Researcher: The target is bacterial large ribosomal subunit protein bL21: MYAIVEIAGLQYKVEKDQQLFVNRLAGEAGDEVKFDRVLLTDNGTITVGAPVIDGVTVVAKIVEHVKGDKVIVFKKKRRKGYQKSNGHRQQFTKIEVASIG

The starting nanobody, numbered sequentially along its chain, is: EVQLVESGGGLVQPGGSLRLSCAASGFALSTGNLSWVRQAPGKGLEWIGRIAFNGGPKYNPSLKSLVTISRDNSKNTLYLQMNSLRAEDTATYYCAKAVWHSYSDGGITRYFAYWGQGTTVTVSS

Modelled complex:
């Protein structure tokens, strides 16, 4: 069984016990998180939301918050003496899916 | 099923000490977070603090000097040590587990989804 769930503005295919990285979530490592924006489930029969499936929730646990690879934003650099910080690291949250239903 | 059972409450004199316990089941305290919350008679809920599975405790700043939160992962048990107790510490003490919930309408809330039955502490001479 898998679901398509919207987490922090992006869509993910998830399965029970899967670990995945999503955009930075509120909360801290060890917290339970629930996501109600489930767009599709497939357990042998595909159910599609309009736009979400009522009564279906993805439950996960925050494992850790991490920073991704460093990304340098060049197009903002050196504009009229303005100096931005030297780099930006996209922040992510590692989650572990506990249940879909 | 997450279940939380508090114990160790009772009558204590002012200036006394007390240690409360919260036995947890349905999740591992070694990988999860758990909080202490209290409610004094006629008052609202007051968050005391919590312990993170991969870090030390965090406390309500107004209570930080009065309490110590610890855990024993082998017993899956959370503790609240209270010292120099005062009459205003009279309350029902709960352990509780928070959830962050992202709703279908885009709203995000944090609430305590799991509660124990509470243990009552009375501080009286």
């Amino acid at each position: 069984m898998y679901a398509i769930v919207e987490i922090a503005g992006l869509q993910y295919k998830v399965e029970k016990d899967q670990q995945l990285f999503v955009n930075r979530l509120a909360g801290e490592a060890g917290d339970e998180v629930k996501f109600d924006r489930v767009l599709l489930t497939d357990n042998g029969t595909i159910t599609v939301g309009a736009p979400v499936i009522d009564g279906v929730t993805v439950v996960a646990k925050i494992v850790e918050h991490v920073k991704g690879d460093k990304v340098i934003v060049f197009k903002k650099k050196r504009r009229k003496g303005y100096q931005k910080s030297n780099g930006h690291r996209q922040q992510f949250t590692k989650i572990e899916v506990a249940s879909i239903g | 099923e997450v279940q939380l059972v508090e114990s160790g409450g009772g009558l204590v004199q002012p200036g006394g000490s007390l240690r409360l316990s919260c036995a947890a089941s349905g999740f591992a305290l070694s990988t999860g977070n758990l909080s202490w919350v209290r409610q004094a008679p006629g008052k609202g809920l007051e968050w005391i603090g919590r312990i993170a599975f991969n870090g030390g405790p965090k406390y309500n700043p107004s209570l930080k000097s009065l309490v110590t939160i610890s855990r024993d992962n082998s017993k899956n048990t959370l503790y609240l040590q209270m010292n120099s107790l005062r009459a205003e510490d009279t309350a029902t003490y709960y352990c509780a587990k928070a959830v962050w919930h992202s709703y279908s309408d885009g709203g995000i809330t944090r609430y305590f989804a799991y509660w124990g039955q509470g243990t009552t502490v009375t501080v009286s001479s």

Modeller: All structures and binding effects here are computed, not measured.

Researcher: The binder's Val99, in CDR3, rests against target Glu32 and Lys34. Is Val99→Tyr likely to harm binding?

Modeller: Yes, likely very harmful, so the starting design remains the running best. The mutant has no reliably predicted binding mode. A large aromatic ring may not fit where the compact valine sits.

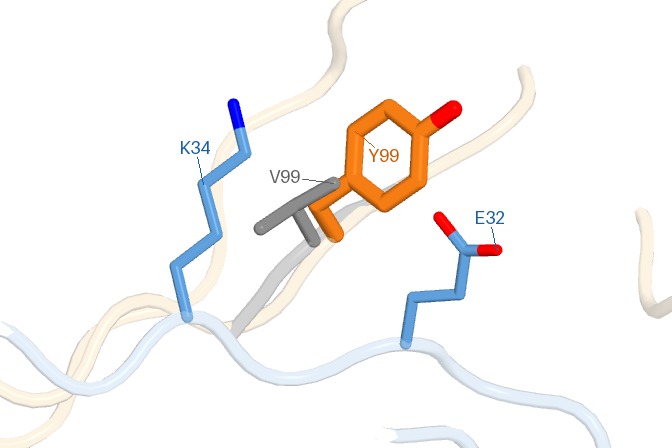
Val99→Tyr, with the old side chain in gray, the new one in orange, and target Glu32 and Lys34 in blue. Each close-up shows one of several predicted models, with close polar atoms joined by dashes; the text counts only contacts that most of the models share.

Researcher: His101 in CDR3 lies against target Lys34 and Asp36 and hydrogen-bonds to the latter. Does the His101→Leu mutant bind more tightly than the running best?

Modeller: No, it is predicted to bind far less tightly, and histidine stays. The complex cannot be modelled with confidence. Leucine has no way to hydrogen-bond to Asp36, which may be part of the cost.

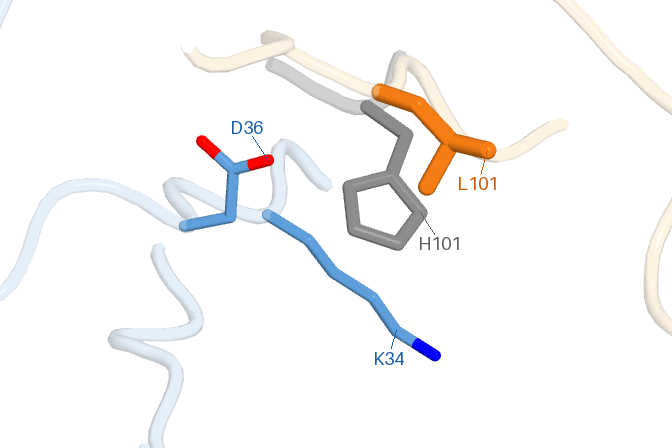
His101→Leu beside target Lys34 and Asp36.

Researcher: Gly32 in CDR1 only grazes target Gly30. Compared with the running best, does Gly32→Asn improve binding?

Modeller: Yes, predicted binding improves, and this mutant becomes the running best. Asn32 brushes target Gly30 and Lys61, but such faint contacts do not explain the gain.

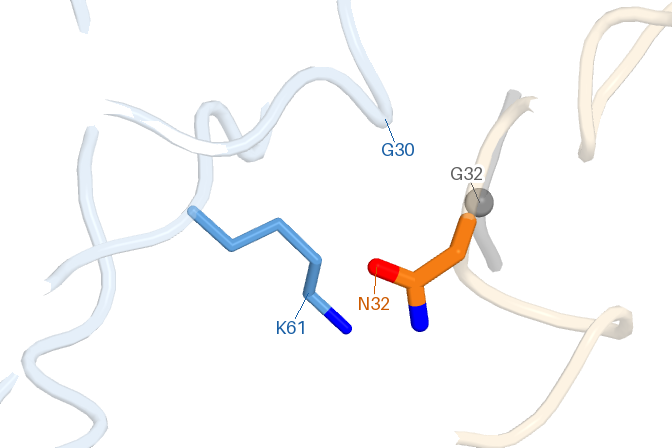
Gly32→Asn with target Gly30 and Lys61.

Researcher: Back at the binder's His101, which touches target Lys34 and Asp36, is His101→Tyr predicted to be an improvement?

Modeller: No, a large step backward, with no dependable placement on the target. Tyrosine offers a ring and a hydrogen-bonding group, so histidine's smaller size or the position of its nitrogens probably matters.

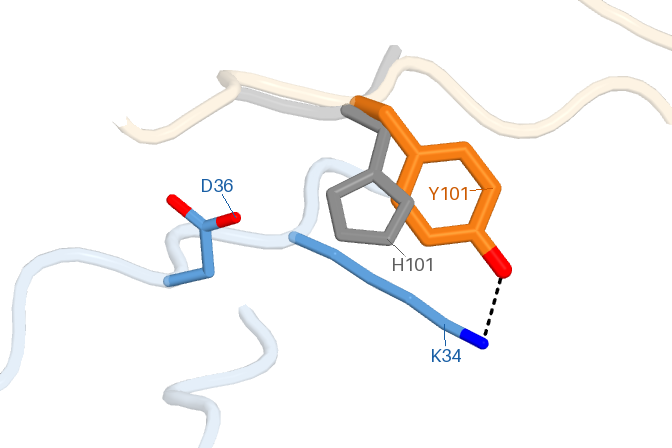
His101→Tyr near target Lys34 and Asp36.

Researcher: Ser102 in CDR3 touches target Phe35, and its backbone hydrogen-bonds to that of Lys34 and Asp36. Is Ser102→Arg likely to be harmful?

Modeller: No, likely beneficial, and it joins Asn32 in the running best. Arg102 keeps those contacts and also reaches target Leu25. Its long side chain probably covers more nonpolar surface, and its positive charge may suit this acidic region, although no salt bridge appears.

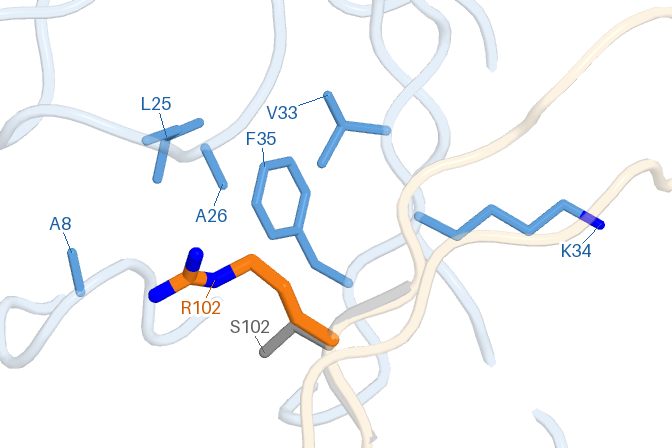
Ser102→Arg among target residues including Leu25, Lys34 and Phe35.

Researcher: The binder's Asn32 skims target Gly30 and Lys61. Does the Asn32→Leu mutant bind more tightly than the running best?

Modeller: No, it is predicted to bind about as tightly, so asparagine stays. Leu32 settles against target Lys61, but two hydrogen bonds disappear: binder Thr31 to target Lys61, and binder Tyr114 to target Glu32. The gain and losses may cancel.

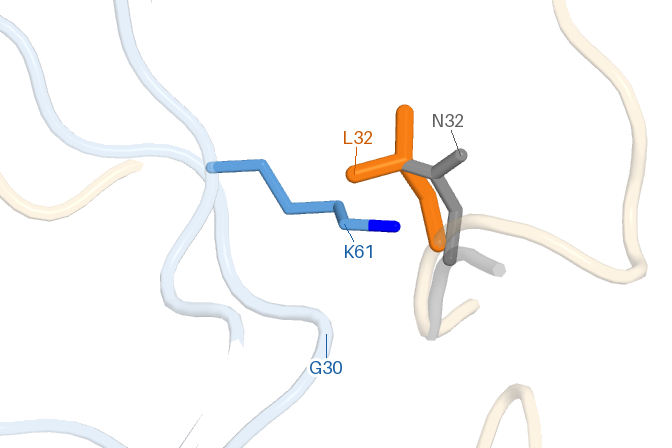
Asn32→Leu beside target Gly30 and Lys61.

Researcher: Asn33 in CDR1 hydrogen-bonds to target Glu28, Asp31 and the backbone of Ala29. It also lies against Gly30, bonding backbone to backbone. Does Asn33→Trp improve binding?

Modeller: No, predicted binding declines sharply, and no trustworthy complex emerges. Tryptophan is probably too bulky for this spot and cannot reproduce the network that a small amide makes by both donating and accepting hydrogen bonds.

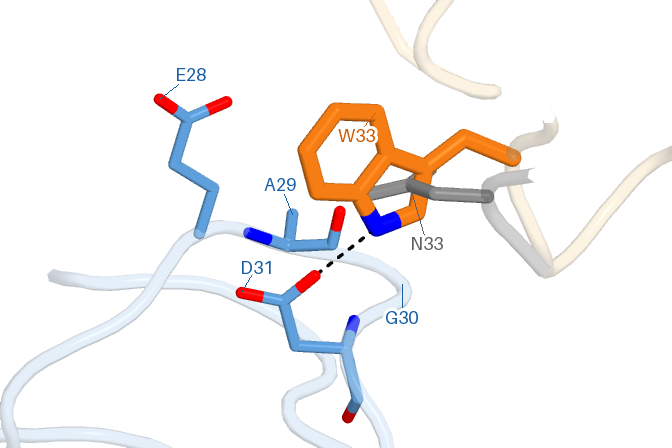
Asn33→Trp with target Glu28, Ala29, Gly30 and Asp31.

Researcher: Trp100 in CDR3 covers target Ala26, Gly27 and Asp31, hydrogen-bonds to Asp31, and pairs its backbone with that of Glu32 and Lys34. Is Trp100→Asp predicted to improve on the running best?

Modeller: No, it is a major step backward, leaving the binder's position uncertain. The likely reason is that it removes a broad packing surface while putting a negative charge near target Asp31 and Glu32.

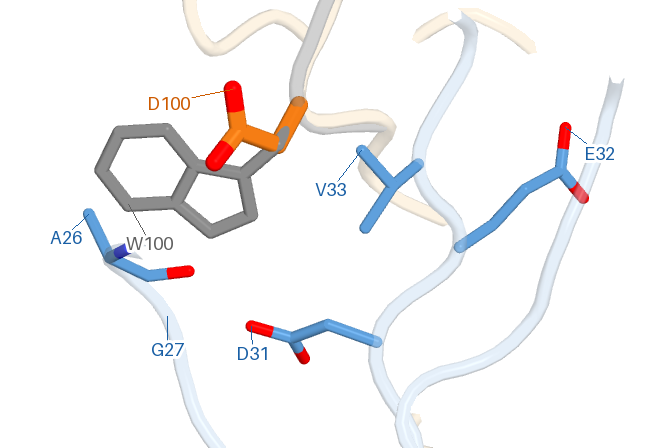
Trp100→Asp with target Ala26, Gly27, Asp31, Glu32 and Val33.

Researcher: Phe53 in CDR2 leans on target Ala29 and Gly30. Is Phe53→Ser likely to harm binding?

Modeller: No, it is likely beneficial, and is carried forward with Asn32 and Arg102. Ser53 trades the ring's packing for a hydrogen bond to the backbone of target Ala29, while binder Thr31 gains packing against target Lys61. A small hydroxyl group may suit this stretch of backbone better than a hydrophobic ring does.

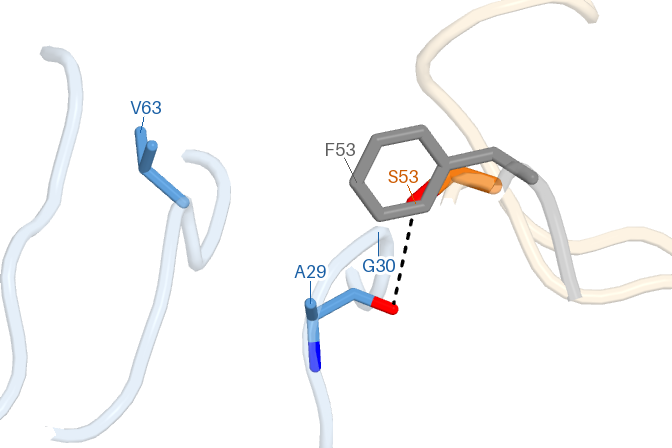
Phe53→Ser near target Ala29, Gly30 and Val63.

Researcher: The binder's Trp100 now touches target Val33 as well as Ala26, Gly27 and Asp31. Does the Trp100→Leu mutant bind more tightly than the running best?

Modeller: No, less tightly in the predictions. Leu100 keeps the backbone pairing and the Val33 contact, but loses the other packing and the hydrogen bond to Asp31. Binder Arg110 forms a salt bridge with that aspartate, apparently too little to replace the indole ring.

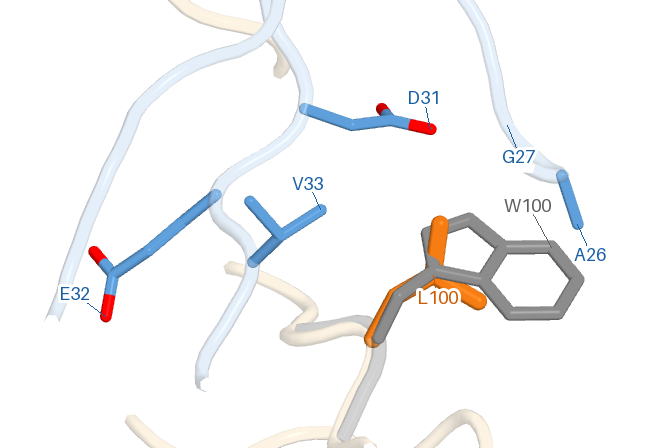
Trp100→Leu beside target Ala26, Gly27, Asp31, Glu32 and Val33.

Researcher: Starting from the same tryptophan and its contacts, does Trp100→Val improve binding?

Modeller: No, predicted binding declines, so tryptophan stays. Val100 retains only the backbone bonds to target Glu32 and Lys34. Binder Arg110 again bridges to target Asp31, and binder Thr31 loses its packing on target Lys61. Both aliphatic replacements seem to preserve the pairing, unlike aspartate, but cover too little surface.

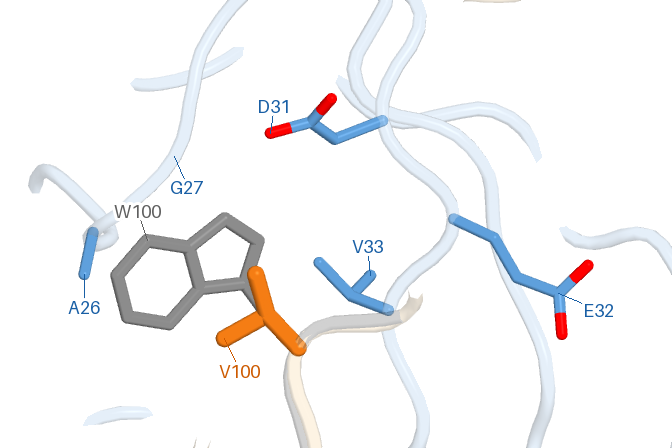
Trp100→Val near target Ala26, Gly27, Asp31, Glu32 and Val33.

Researcher: Tyr114 in CDR3 hydrogen-bonds to target Glu32. Is Tyr114→His predicted to be an improvement?

Modeller: No, roughly equal, and the running best keeps tyrosine. His114 also hydrogen-bonds to Glu32, which probably explains the tolerance. Elsewhere, contact with target Val33 passes from binder Trp100 to Val99.

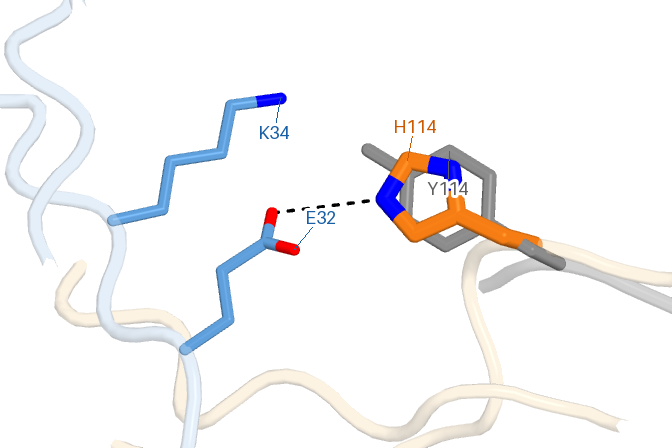
Tyr114→His with target Glu32 and Lys34.

Researcher: The binder's Arg102 lies against target Leu25 and Phe35, with backbone bonds to Lys34 and Asp36. Is Arg102→Asp likely to be harmful?

Modeller: Yes, likely very harmful. The backbone bonds and Phe35 contact survive, but the Leu25 contact goes, as does binder Thr31's packing against target Lys61. Aspartate has a shorter reach, and the target's acidic residues, such as Asp36, may repel it.

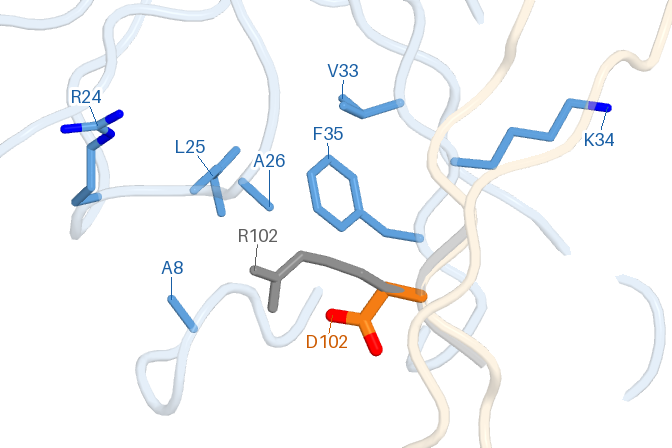
Arg102→Asp among target residues including Leu25, Lys34 and Phe35.

Researcher: Thr31 in CDR1 touches target Lys61 and hydrogen-bonds to it. Does the Thr31→Glu mutant bind more tightly than the running best?

Modeller: No, it is expected to bind about as tightly, so threonine stays. Glu31 keeps the packing and forms a salt bridge with Lys61. That replaces an existing polar contact, and the cost of drawing water away from the charges may offset their attraction.

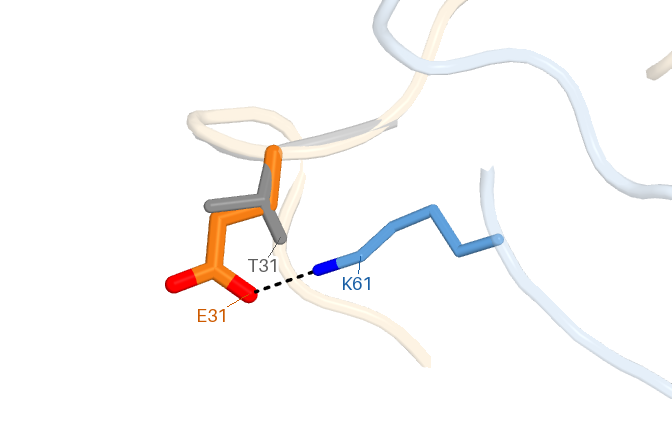
Thr31→Glu beside target Lys61.

Researcher: Returning to the binder's Arg102, against target Leu25 and Phe35, does Arg102→Leu improve binding?

Modeller: No, computed binding declines. Leu102 holds the backbone bonds and touches Phe35, but misses Leu25. Hydrophobicity alone seems unable to stand in for arginine's length or charge.

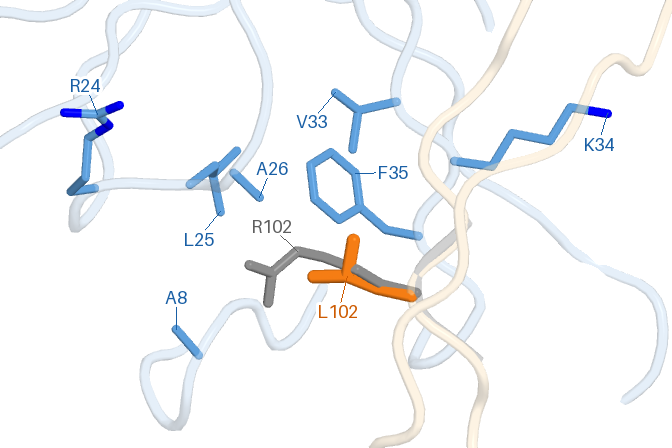
Arg102→Leu with target residues including Leu25, Lys34 and Phe35.

Researcher: At the binder's Tyr114, the hydrogen-bond partner of target Glu32, is Tyr114→Ser predicted to improve on the running best?

Modeller: No, a step backward. Ser114 makes no lasting contact with the target, and binder Ser53 loses its bond to target Ala29. Serine has a hydroxyl but is probably too short to span the gap that tyrosine and histidine both cross.

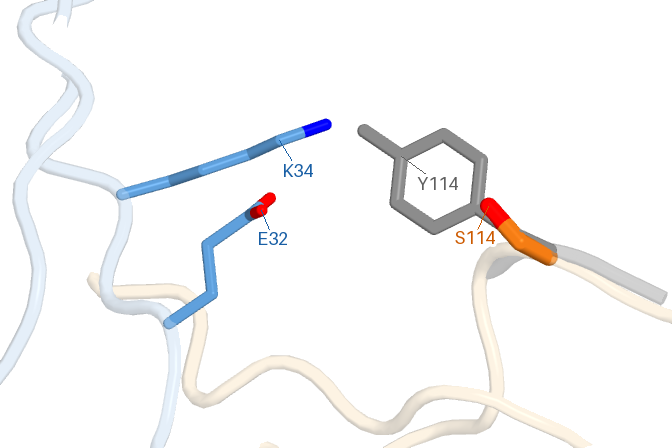
Tyr114→Ser near target Glu32 and Lys34.

Researcher: With the binder's Arg102 still resting on target Leu25 and Phe35, is Arg102→Ile likely to harm binding?

Modeller: Yes, likely harmful, so arginine stays. Like leucine, isoleucine keeps the backbone bonds and Phe35 contact without reaching Leu25. Both cost less than aspartate, which suggests that charge matters here alongside reach.

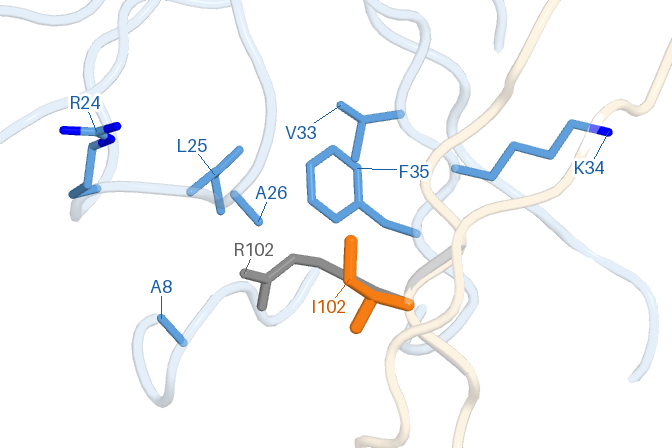
Arg102→Ile beside target residues including Leu25, Lys34 and Phe35.

Researcher: The binder's His101 still touches target Lys34 and hydrogen-bonds to Asp36. With Arg102 and Ser53 now in the binder, does the His101→Tyr mutant bind more tightly than the running best?

Modeller: No, it is predicted to bind far less tightly, again without a reliable binding mode. Those mutations apparently do not help this position accommodate tyrosine.

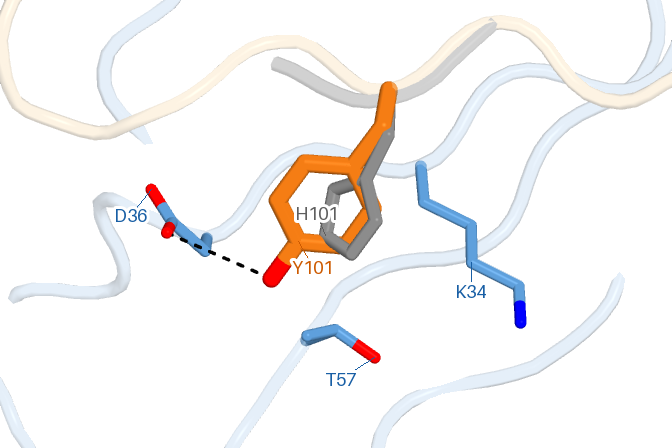
His101→Tyr with target Lys34, Asp36 and Thr57.

Researcher: Which design comes out best overall?

Modeller: The one carrying Gly32→Asn + Phe53→Ser + Ser102→Arg. Its predicted binding is far better than that of the starting design, and its interface is modelled with confidence.

Its sequence is: EVQLVESGGGLVQPGGSLRLSCAASGFALSTNNLSWVRQAPGKGLEWIGRIASNGGPKYNPSLKSLVTISRDNSKNTLYLQMNSLRAEDTATYYCAKAVWHRYSDGGITRYFAYWGQGTTVTVSS

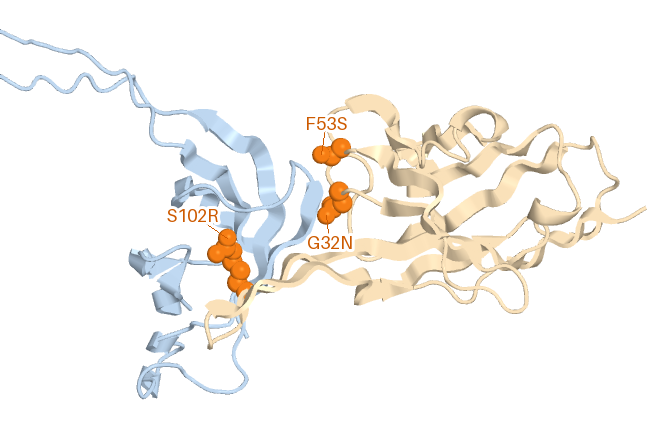
The whole final complex, with the target in pale blue, the binder in pale orange, and the side chains that differ from the start as orange spheres.

Researcher: What does this target want from a binder?

Modeller: The predictions favor a CDR3 whose backbone, at positions 100 and 102, pairs with target Glu32, Lys34 and Asp36. Several poorer mutants keep that pairing, so the side chains matter too. The preferred set is a compact valine at 99, a broad tryptophan at 100, a histidine at 101 that bonds to target Asp36, and a long, positive arginine at 102 that reaches target Leu25.

Around target Glu28 to Asp31, they favor small polar residues, the binder's Asn33 and Ser53. Binder position 114 does best with a hydrogen-bonding side chain long enough to reach target Glu32, either tyrosine or histidine. Binder Arg50 and Lys97 form salt bridges with target Glu28 and Glu32, respectively, though no mutant tests them. Near target Lys61 there is more freedom: threonine or glutamate serves at binder position 31, and asparagine or leucine at 32.

On the binder, the predictions argue against bulky rings at 33 and 99, leucine or tyrosine at 101, and the shorter replacements tried at 100 and 102, above all aspartate, which brings negative charge to an already acidic surface.